Side-chain requirements for a nanobody against a streptococcal SH3b domain

The surface covered by the binder is a patch of loops and short strand segments on an SH3b domain-containing protein from Streptococcus. It mixes polar side chains and exposed backbone with prolines, aliphatic residues and aromatic rings. The binder is a nanobody, and each variant is made from, and compared with, the running best. Nothing here has been made or assayed: structures and binding effects alike are computed.

Target sequence: MENHEAPFFPEDATFTVGDSPINVRRAPSLDSEIVAVYQPGEKVHYDSKGSNDGYRWISYVGDSGNRNYLAIGQTDEAGNRIDLWGQLS

Starting nanobody: QVQLQESGGGLVQAGGSLRLSCAASGTTISDYYLGWYRQAPGKEREFVATIDIGGGTYYADSVKGRFTISRDNAKNTVYLQMNSLKPEDTAVYYCAVFEALPRREDYWGQGTQVTVSS

Co-folded model of the target and the binder:
């Protein structure tokens, strides 16, 4: 059923951070290094999305050329997003 | 036990100023984000301001230029200076101590009432 290769899918969109800051990481995992933080109201232009560790993740290539990930809400067991820590556009 | 206690609320005329304080006990605030949130009657709680570990500050658009968040790590206290108050600032103001999302725990105060009369 589960595998270690959680797929990511293309999506070209913008996420605006809501009321709480959100950690930016090098991988879509809570065990991954935190490398930055997006603050309330900041906008994130992203090119892919996926689910892992009970969260919906978005990802993009940062100014340094590294791929960054941030969780934007929780998911249920089926991988459906059940909340959202900001706004999608 | 982490406890947060707000003070400094009250009744003030439009255009006036108030300074809110939030004293923390049971934790050292220096390792956390600190924030002020508010809830008006019949509305959902909304973000007002945060200050990060490094001292960077962030504000809701509705309060930018009028409110200033600050922290005093030696006193384990966070402040909100509120200037040029408007009736729409009327709310219960809560302080919060938290990690950036995702997070397992956050801590909230009991709230202090701010009422701005026209």
């Amino acid at each position: 059923m589960e595998n270690h290769e959680a797929p990511f899918f293309p999506e070209d969109a913008t996420f605006t951070v809501g009321d709480s800051p959100i950690n930016v990481r090098r991988a879509p995992s809570l065990d991954s290094e935190i490398v930055a933080v997006y603050q309330p109201g900041e906008k994130v232009h992203y090119d892919s999305k996926g689910s892992n560790d009970g969260y919906r993740w978005i990802s993009y290539v940062g100014d340094s050329g590294n791929r960054n990930y941030l969780a934007i809400g929780q998911t249920d067991e089926a991988g459906n997003r059940i909340d959202l820590w900001g706004q999608l556009s | 036990q982490v406890q947060l206690q707000e003070s400094g609320g009250g009744l003030v005329q439009a255009g006036g100023s108030l300074r809110l304080s939030c004293a923390a006990s049971g934790t050292t605030i220096s390792d956390y984000y600190l924030g002020w949130y508010r809830q008006a009657p019949g509305k959902e709680r909304e973000f007002v301001a945060t200050i990060d570990i490094g001292g960077g500050t962030y504000y809701a658009d509705s309060v930018k230029g009028r409110f200033t968040i600050s922290r005093d790590n030696a006193k384990n206290t966070v402040y909100l200076q509120m200037n040029s108050l408007k009736p729409e600032d009327t709310a219960v103001y809560y302080c919060a101590v938290f990690e950036a999302l995702p997070r397992r725990e956050d801590y909230w105060g009991q709230g202090t009432q701010v009422t701005v009369s026209s």

Residues are numbered sequentially along each chain, without an antibody numbering scheme. In the starting model, the binder's CDR3 runs from Phe98 to Arg103 along the target's Ser20 to Asn23 and reaches Leu30, Tyr55, Ala71 and Trp85. Tyr33 in CDR1 lies against the target's Pro21, and Tyr58 in CDR2 against its Gln39. In the framework, Tyr37 packs against the target's Asp19 and hydrogen-bonds to its backbone, while Phe47 covers Asp19 and Pro40.

Tyr58Arg is predicted to diminish affinity. The tyrosine rests on the target's Gln39, whereas the arginine variant cannot be placed reliably on the target. A flat ring is a good partner for a glutamine side chain, and a flexible, charged chain probably offers a poorer surface. The starting design remains the running best.

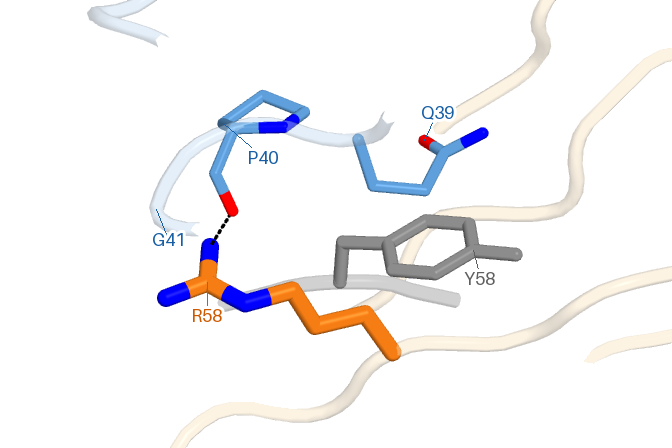
Tyr58Arg beside the target's Gln39, Pro40 and Gly41, with the old side chain in gray, the new one in orange and target residues in blue. These views use one predicted model apiece and draw its polar contacts as dashes; the text follows the consensus of the predictions, so the two can differ.

Following Tyr58Trp, Leu101Trp and Glu105Leu together, predicted binding to the target is enhanced. Trp58 keeps the contact with the target's Gln39. Trp101, like the leucine, lies against the target's Ser20, Ile22 and Trp85 and makes backbone hydrogen bonds with Pro21 and Asn23. Position 105 has no lasting contact in either form, and the binder's Tyr37 gains a hydrogen bond to the target's Ser20. The larger rings may cover the same partners more fully, but the gain cannot be assigned to any one edit. All three are carried forward.

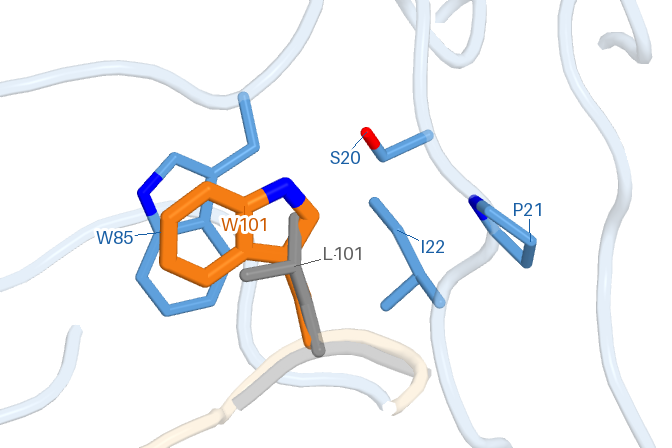
Leu101Trp among the target's Ser20, Pro21, Ile22 and Trp85.

The Pro102Glu variant, set against the running best, is predicted to be a much weaker binder. The proline nestles among the target's Leu30, Tyr55, Ala71 and Trp85; with glutamate, no dependable binding mode emerges. A carboxylate is costly to bury in such a nonpolar hollow, and the loop also loses the proline's constraint on its backbone.

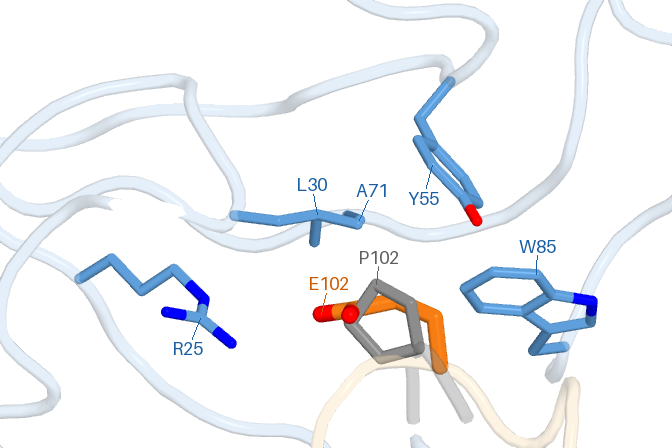
Pro102Glu with the target's Arg25, Leu30, Tyr55, Ala71 and Trp85.

The CDR2 edit Trp58Gln greatly weakens computed binding. The indole lies on the target's Gln39, and without it the complex is uncertain. Glutamine can form hydrogen bonds but, like arginine, lacks an aromatic face, which suggests that this position depends on broad packing.

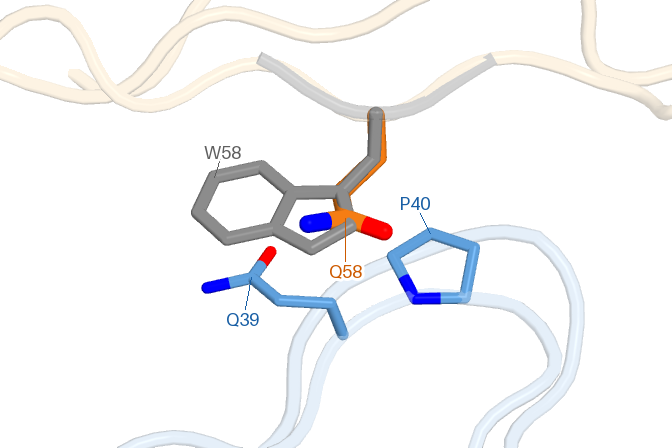
Trp58Gln near the target's Gln39 and Pro40, with the variant overlaid on the earlier design's pose.

Trp101Asp is expected to diminish affinity sharply. The tryptophan covers the target's Ser20, Ile22 and Trp85, while the aspartate variant has no well-defined placement. A short, charged side chain would leave the isoleucine and the target's indole without a hydrophobic partner.

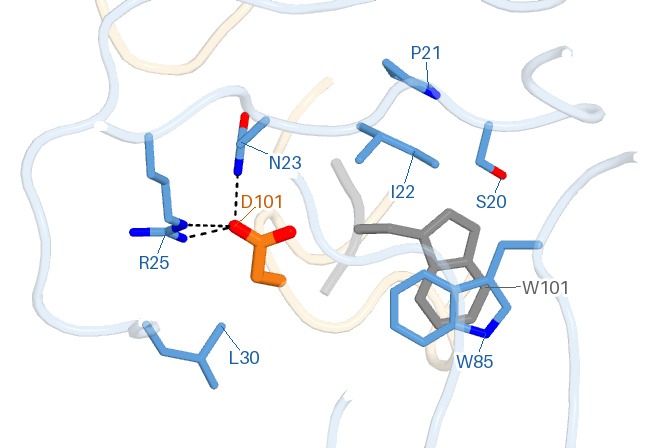
Trp101Asp with the target's Ser20 to Asn23, Arg25, Leu30 and Trp85.

With Tyr33Ser, Thr50Val and Pro102Arg combined, modelled binding is greatly reduced. Beforehand, Tyr33 packs against the target's Pro21, Thr50 only grazes Gln39 and Pro40, and Pro102 fills the hollow; afterwards, the contacts cannot be established. Removing a ring from Pro21 and bringing a charge into the hollow are both plausible causes, but the edits cannot be separated.

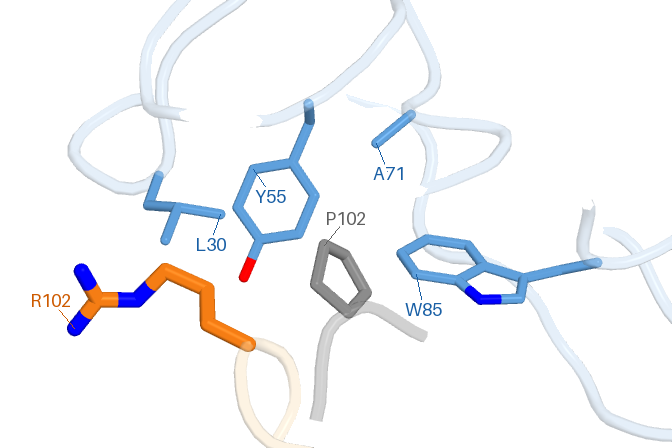
Pro102Arg overlaid on the earlier design's pose, among the target's Leu30, Tyr55, Ala71 and Trp85.

The Phe98Leu variant is, by prediction, a far weaker binder than the running best. Phenylalanine sits against the target's Pro21, and the leucine variant finds no convincing orientation. Aromatic faces interact favorably with the C–H groups of a proline ring, so hydrophobicity alone seems insufficient here.

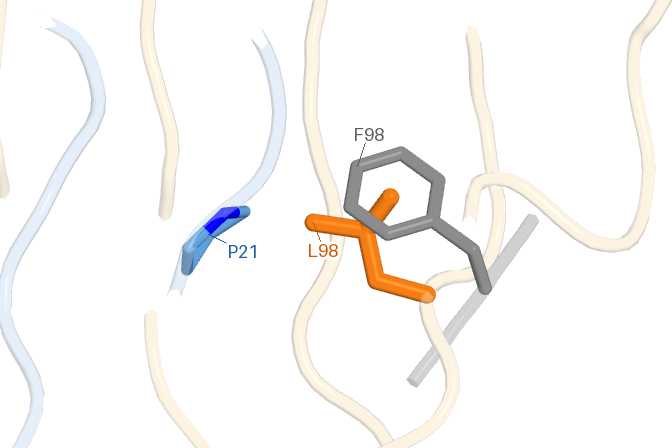
Phe98Leu next to the target's Pro21.

The CDR3 edits Ala100Arg, Pro102Ile and Arg103Tyr together weaken predicted binding severely. In the running best, Ala100 touches the target's Pro21 and Ile22, Pro102 occupies the hollow, and Arg103 hydrogen-bonds to the target's Ser20. The variant's own contacts are unresolved. Crowding, a changed loop shape or loss of the hydrogen bond could each contribute.

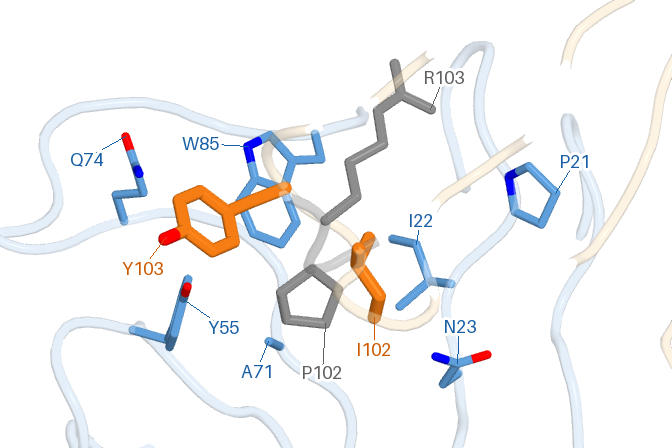
Pro102Ile and Arg103Tyr with the target's Pro21 to Asn23, Tyr55, Ala71, Gln74 and Trp85.

The combination of Phe98His, Ala100Val and Pro102Leu is computed to diminish affinity greatly. The original residues meet the target's Pro21, Ile22 and the hollow, and their replacements yield no trustworthy complex. Histidine is more polar than phenylalanine, valine adds branching, and leucine frees the backbone. Even fairly conservative changes thus appear poorly tolerated together, though their separate effects are unknown.

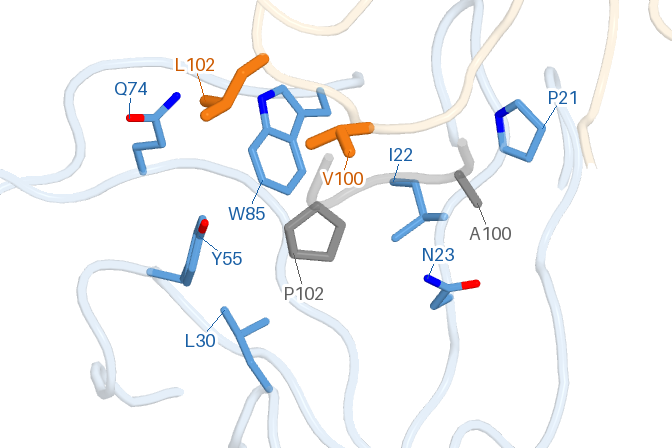
Pro102Leu and Ala100Val overlaid on the earlier design's pose, near the target's Pro21 to Asn23, Leu30, Tyr55 and Trp85.

Following Ala100Ser, predicted binding is much reduced. The alanine methyl group packs against the target's Pro21 and Ile22, and the serine variant has no settled position on the target. Since serine adds only a hydroxyl, the site is probably tight, unable to satisfy a polar group, or both.

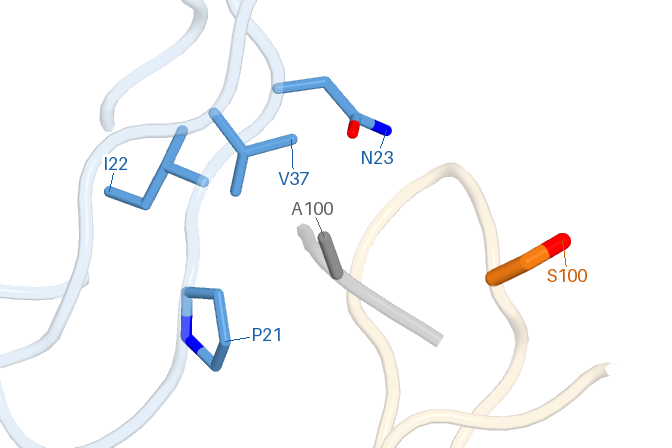
Ala100Ser overlaid on the earlier design's pose, beside the target's Pro21, Ile22, Asn23 and Val37.

The Leu34Asn variant, compared with the running best, is modelled as a stronger binder. Neither residue at this CDR1 position maintains contact with the target, and a salt bridge that the running best makes from its Arg45 to the target's Asp19 is lost. The contacts do not explain the gain, although an indirect effect on neighboring binder residues is possible. The edit is carried forward.

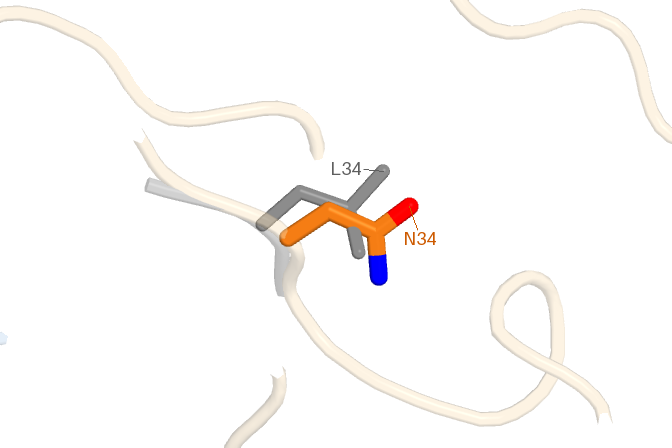
Leu34Asn, with no target residue close enough to be drawn.

The CDR3 edit Trp101Pro strongly weakens predicted binding. Tryptophan supplies both side-chain packing and backbone hydrogen bonds to the target's Pro21 and Asn23; with proline, the docking is unreliable. Proline is much smaller and has no amide hydrogen to donate, so it probably compromises both roles.

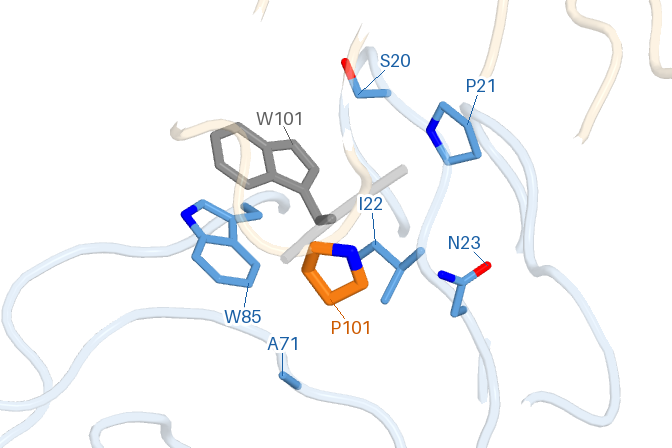
Trp101Pro with the target's Ser20 to Asn23, Ala71 and Trp85.

Pro102Lys is predicted to diminish affinity greatly. The proline's fit against the target's Leu30, Tyr55, Ala71 and Trp85 gives way to an ill-defined complex. Lysine and glutamate each fare badly as single edits, so the sign of the charge is unlikely to be the issue. A compact, nonpolar ring that restrains the loop would account for every result at this position.

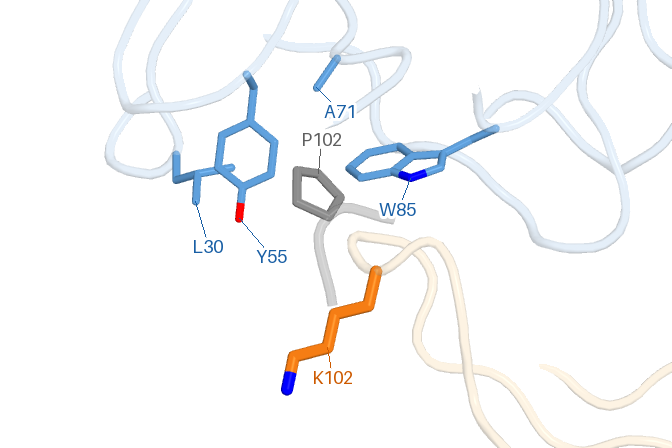
Pro102Lys among the target's Leu30, Tyr55, Ala71 and Trp85.

After Ala100Phe, computed binding is far weaker. Alanine fits against the target's Pro21 and Ile22, but the phenylalanine variant cannot be positioned with confidence. There is probably no room for a ring so near the backbone hydrogen bonds of the binder's residue 101.

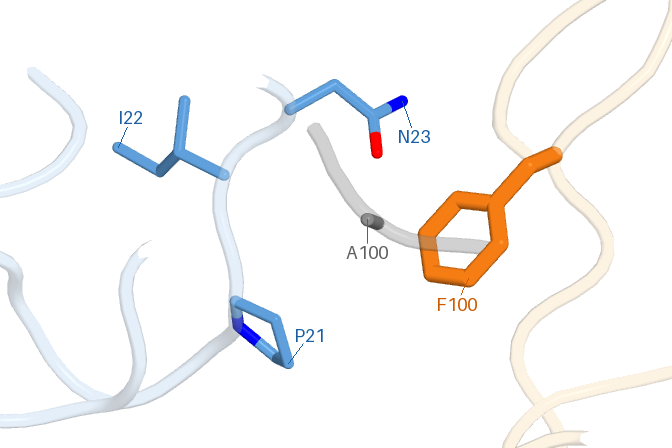
Ala100Phe overlaid on the earlier design's pose, beside the target's Pro21, Ile22 and Asn23.

The variant carrying Trp58Tyr, Trp101Leu and Leu105Pro is expected to be a much weaker binder than the running best. By this stage Trp58 packs against the target's Gln39 and Glu42 and hydrogen-bonds to the backbone of Pro40. Trp101 still covers Ser20, Ile22 and Trp85, and Leu105 makes no persistent contact. The variant has no reliable pose. Restoring the starting residues at 58 and 101 may cost packing, but the new proline could also distort CDR3, so the value of either tryptophan is not isolated.

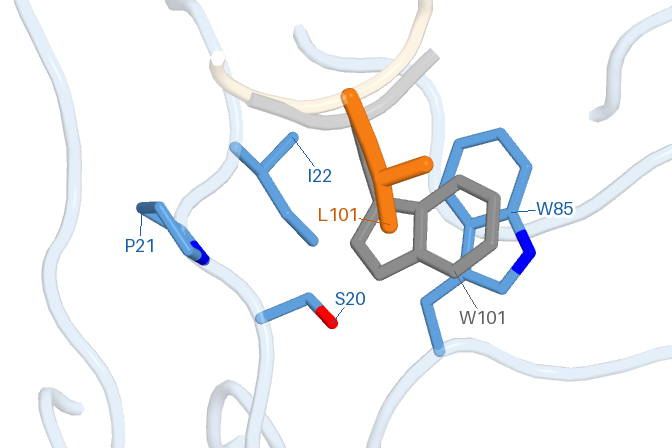
Trp101Leu with the target's Ser20, Pro21, Ile22 and Trp85.

The CDR3 edit Trp101Ser weakens modelled binding by a large margin. Serine keeps the backbone hydrogen bonds with the target's Pro21 and Asn23 and still touches Ile22 and Trp85, but the packing against Ser20 disappears. Backbone pairing alone therefore seems inadequate, and the area buried by a large hydrophobic side chain probably matters.

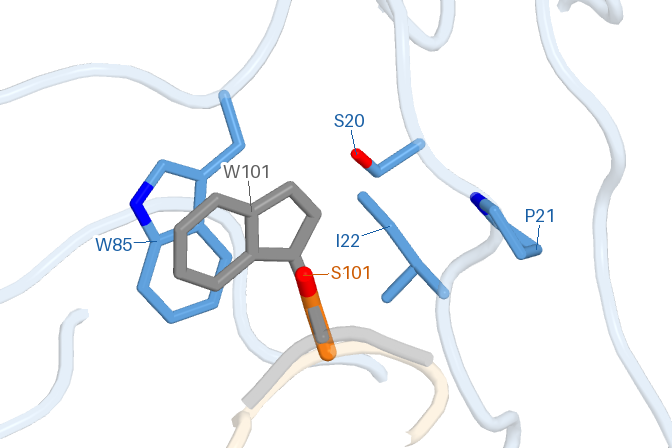
Trp101Ser with the target's Ser20, Pro21, Ile22 and Trp85.

Ile53Arg is predicted to enhance affinity. This CDR2 position has no stable contact with the target before or after, so no direct interaction accounts for the result. The target sequence is rich in acidic residues, and long-range attraction is one possibility. The edit is carried forward.

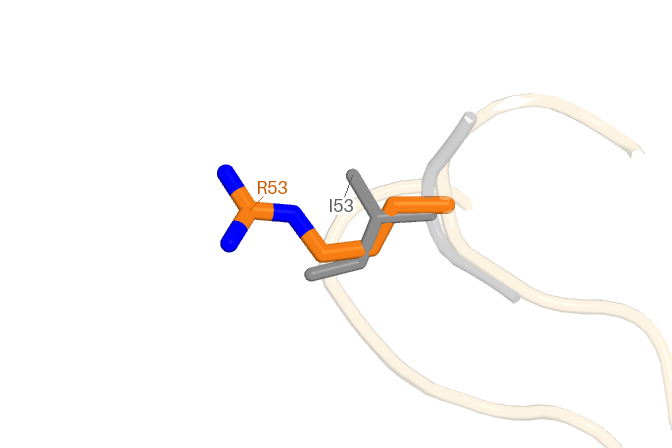
Ile53Arg, with no target residue near enough to be shown.

Following Ala100Leu, expected binding is greatly reduced. The alanine's contact with the target's Pro21 and Ile22 is replaced by an uncertain arrangement. Leucine is nonpolar, so its size is the likely obstacle, consistent with every residue tried here being larger than alanine.

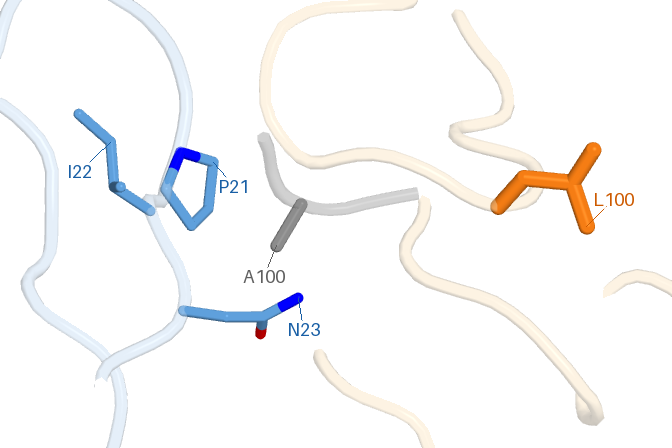
Ala100Leu overlaid on the earlier design's pose, beside the target's Pro21, Ile22 and Asn23.

The Asp106Glu variant is predicted to bind about as well as the running best. Neither side chain engages the target steadily, and the edit preserves the charge while adding only a methylene. It is not carried forward.

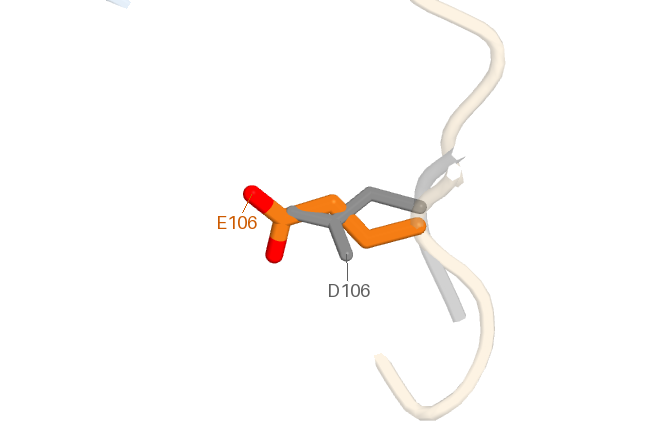
Asp106Glu, with no target residue close enough to appear.

The overall best design carries Leu34Asn, Ile53Arg, Tyr58Trp, Leu101Trp and Glu105Leu. Its predicted binding is far better than that of the starting nanobody, and its interface is modelled with confidence.

Final nanobody: QVQLQESGGGLVQAGGSLRLSCAASGTTISDYYNGWYRQAPGKEREFVATIDRGGGTWYADSVKGRFTISRDNAKNTVYLQMNSLKPEDTAVYYCAVFEAWPRRLDYWGQGTQVTVSS

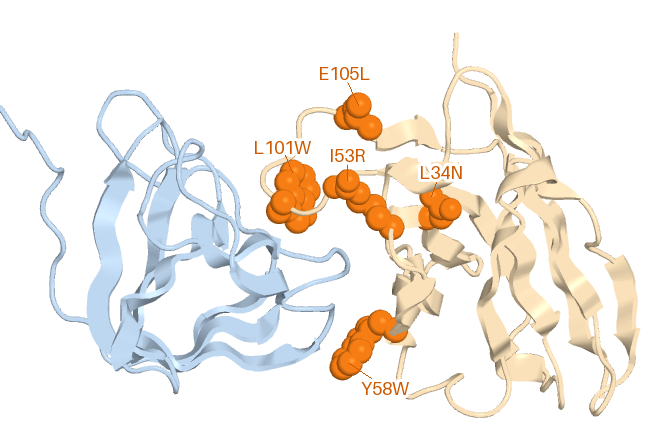
The final complex, with the target in pale blue, the binder in pale orange and the side chains that differ from the start as orange spheres.

The predictions favor a binder whose CDR3 pairs its backbone with the target's Pro21 and Asn23 and presents closely fitted nonpolar side chains. These are phenylalanine at 98 against Pro21, alanine at 100 against Pro21 and Ile22, a large hydrophobic residue such as tryptophan at 101 over Ser20, Ile22 and Trp85, and proline at 102 among Leu30, Tyr55, Ala71 and Trp85. They also favor an aromatic residue at 58 over the target's Gln39, with tryptophan reaching Glu42 and the Pro40 backbone. The binder's Tyr33, Tyr37, Phe47 and Arg103 complete the modelled interface, though none is varied alone. Asn34 and Arg53 are favored without touching the target, for reasons that remain unclear. The changes to avoid, on these predictions, are loss of the ring at 58 or 98, anything larger than alanine at 100, a small or charged residue or proline at 101, and replacement of Pro102, particularly by a charged side chain.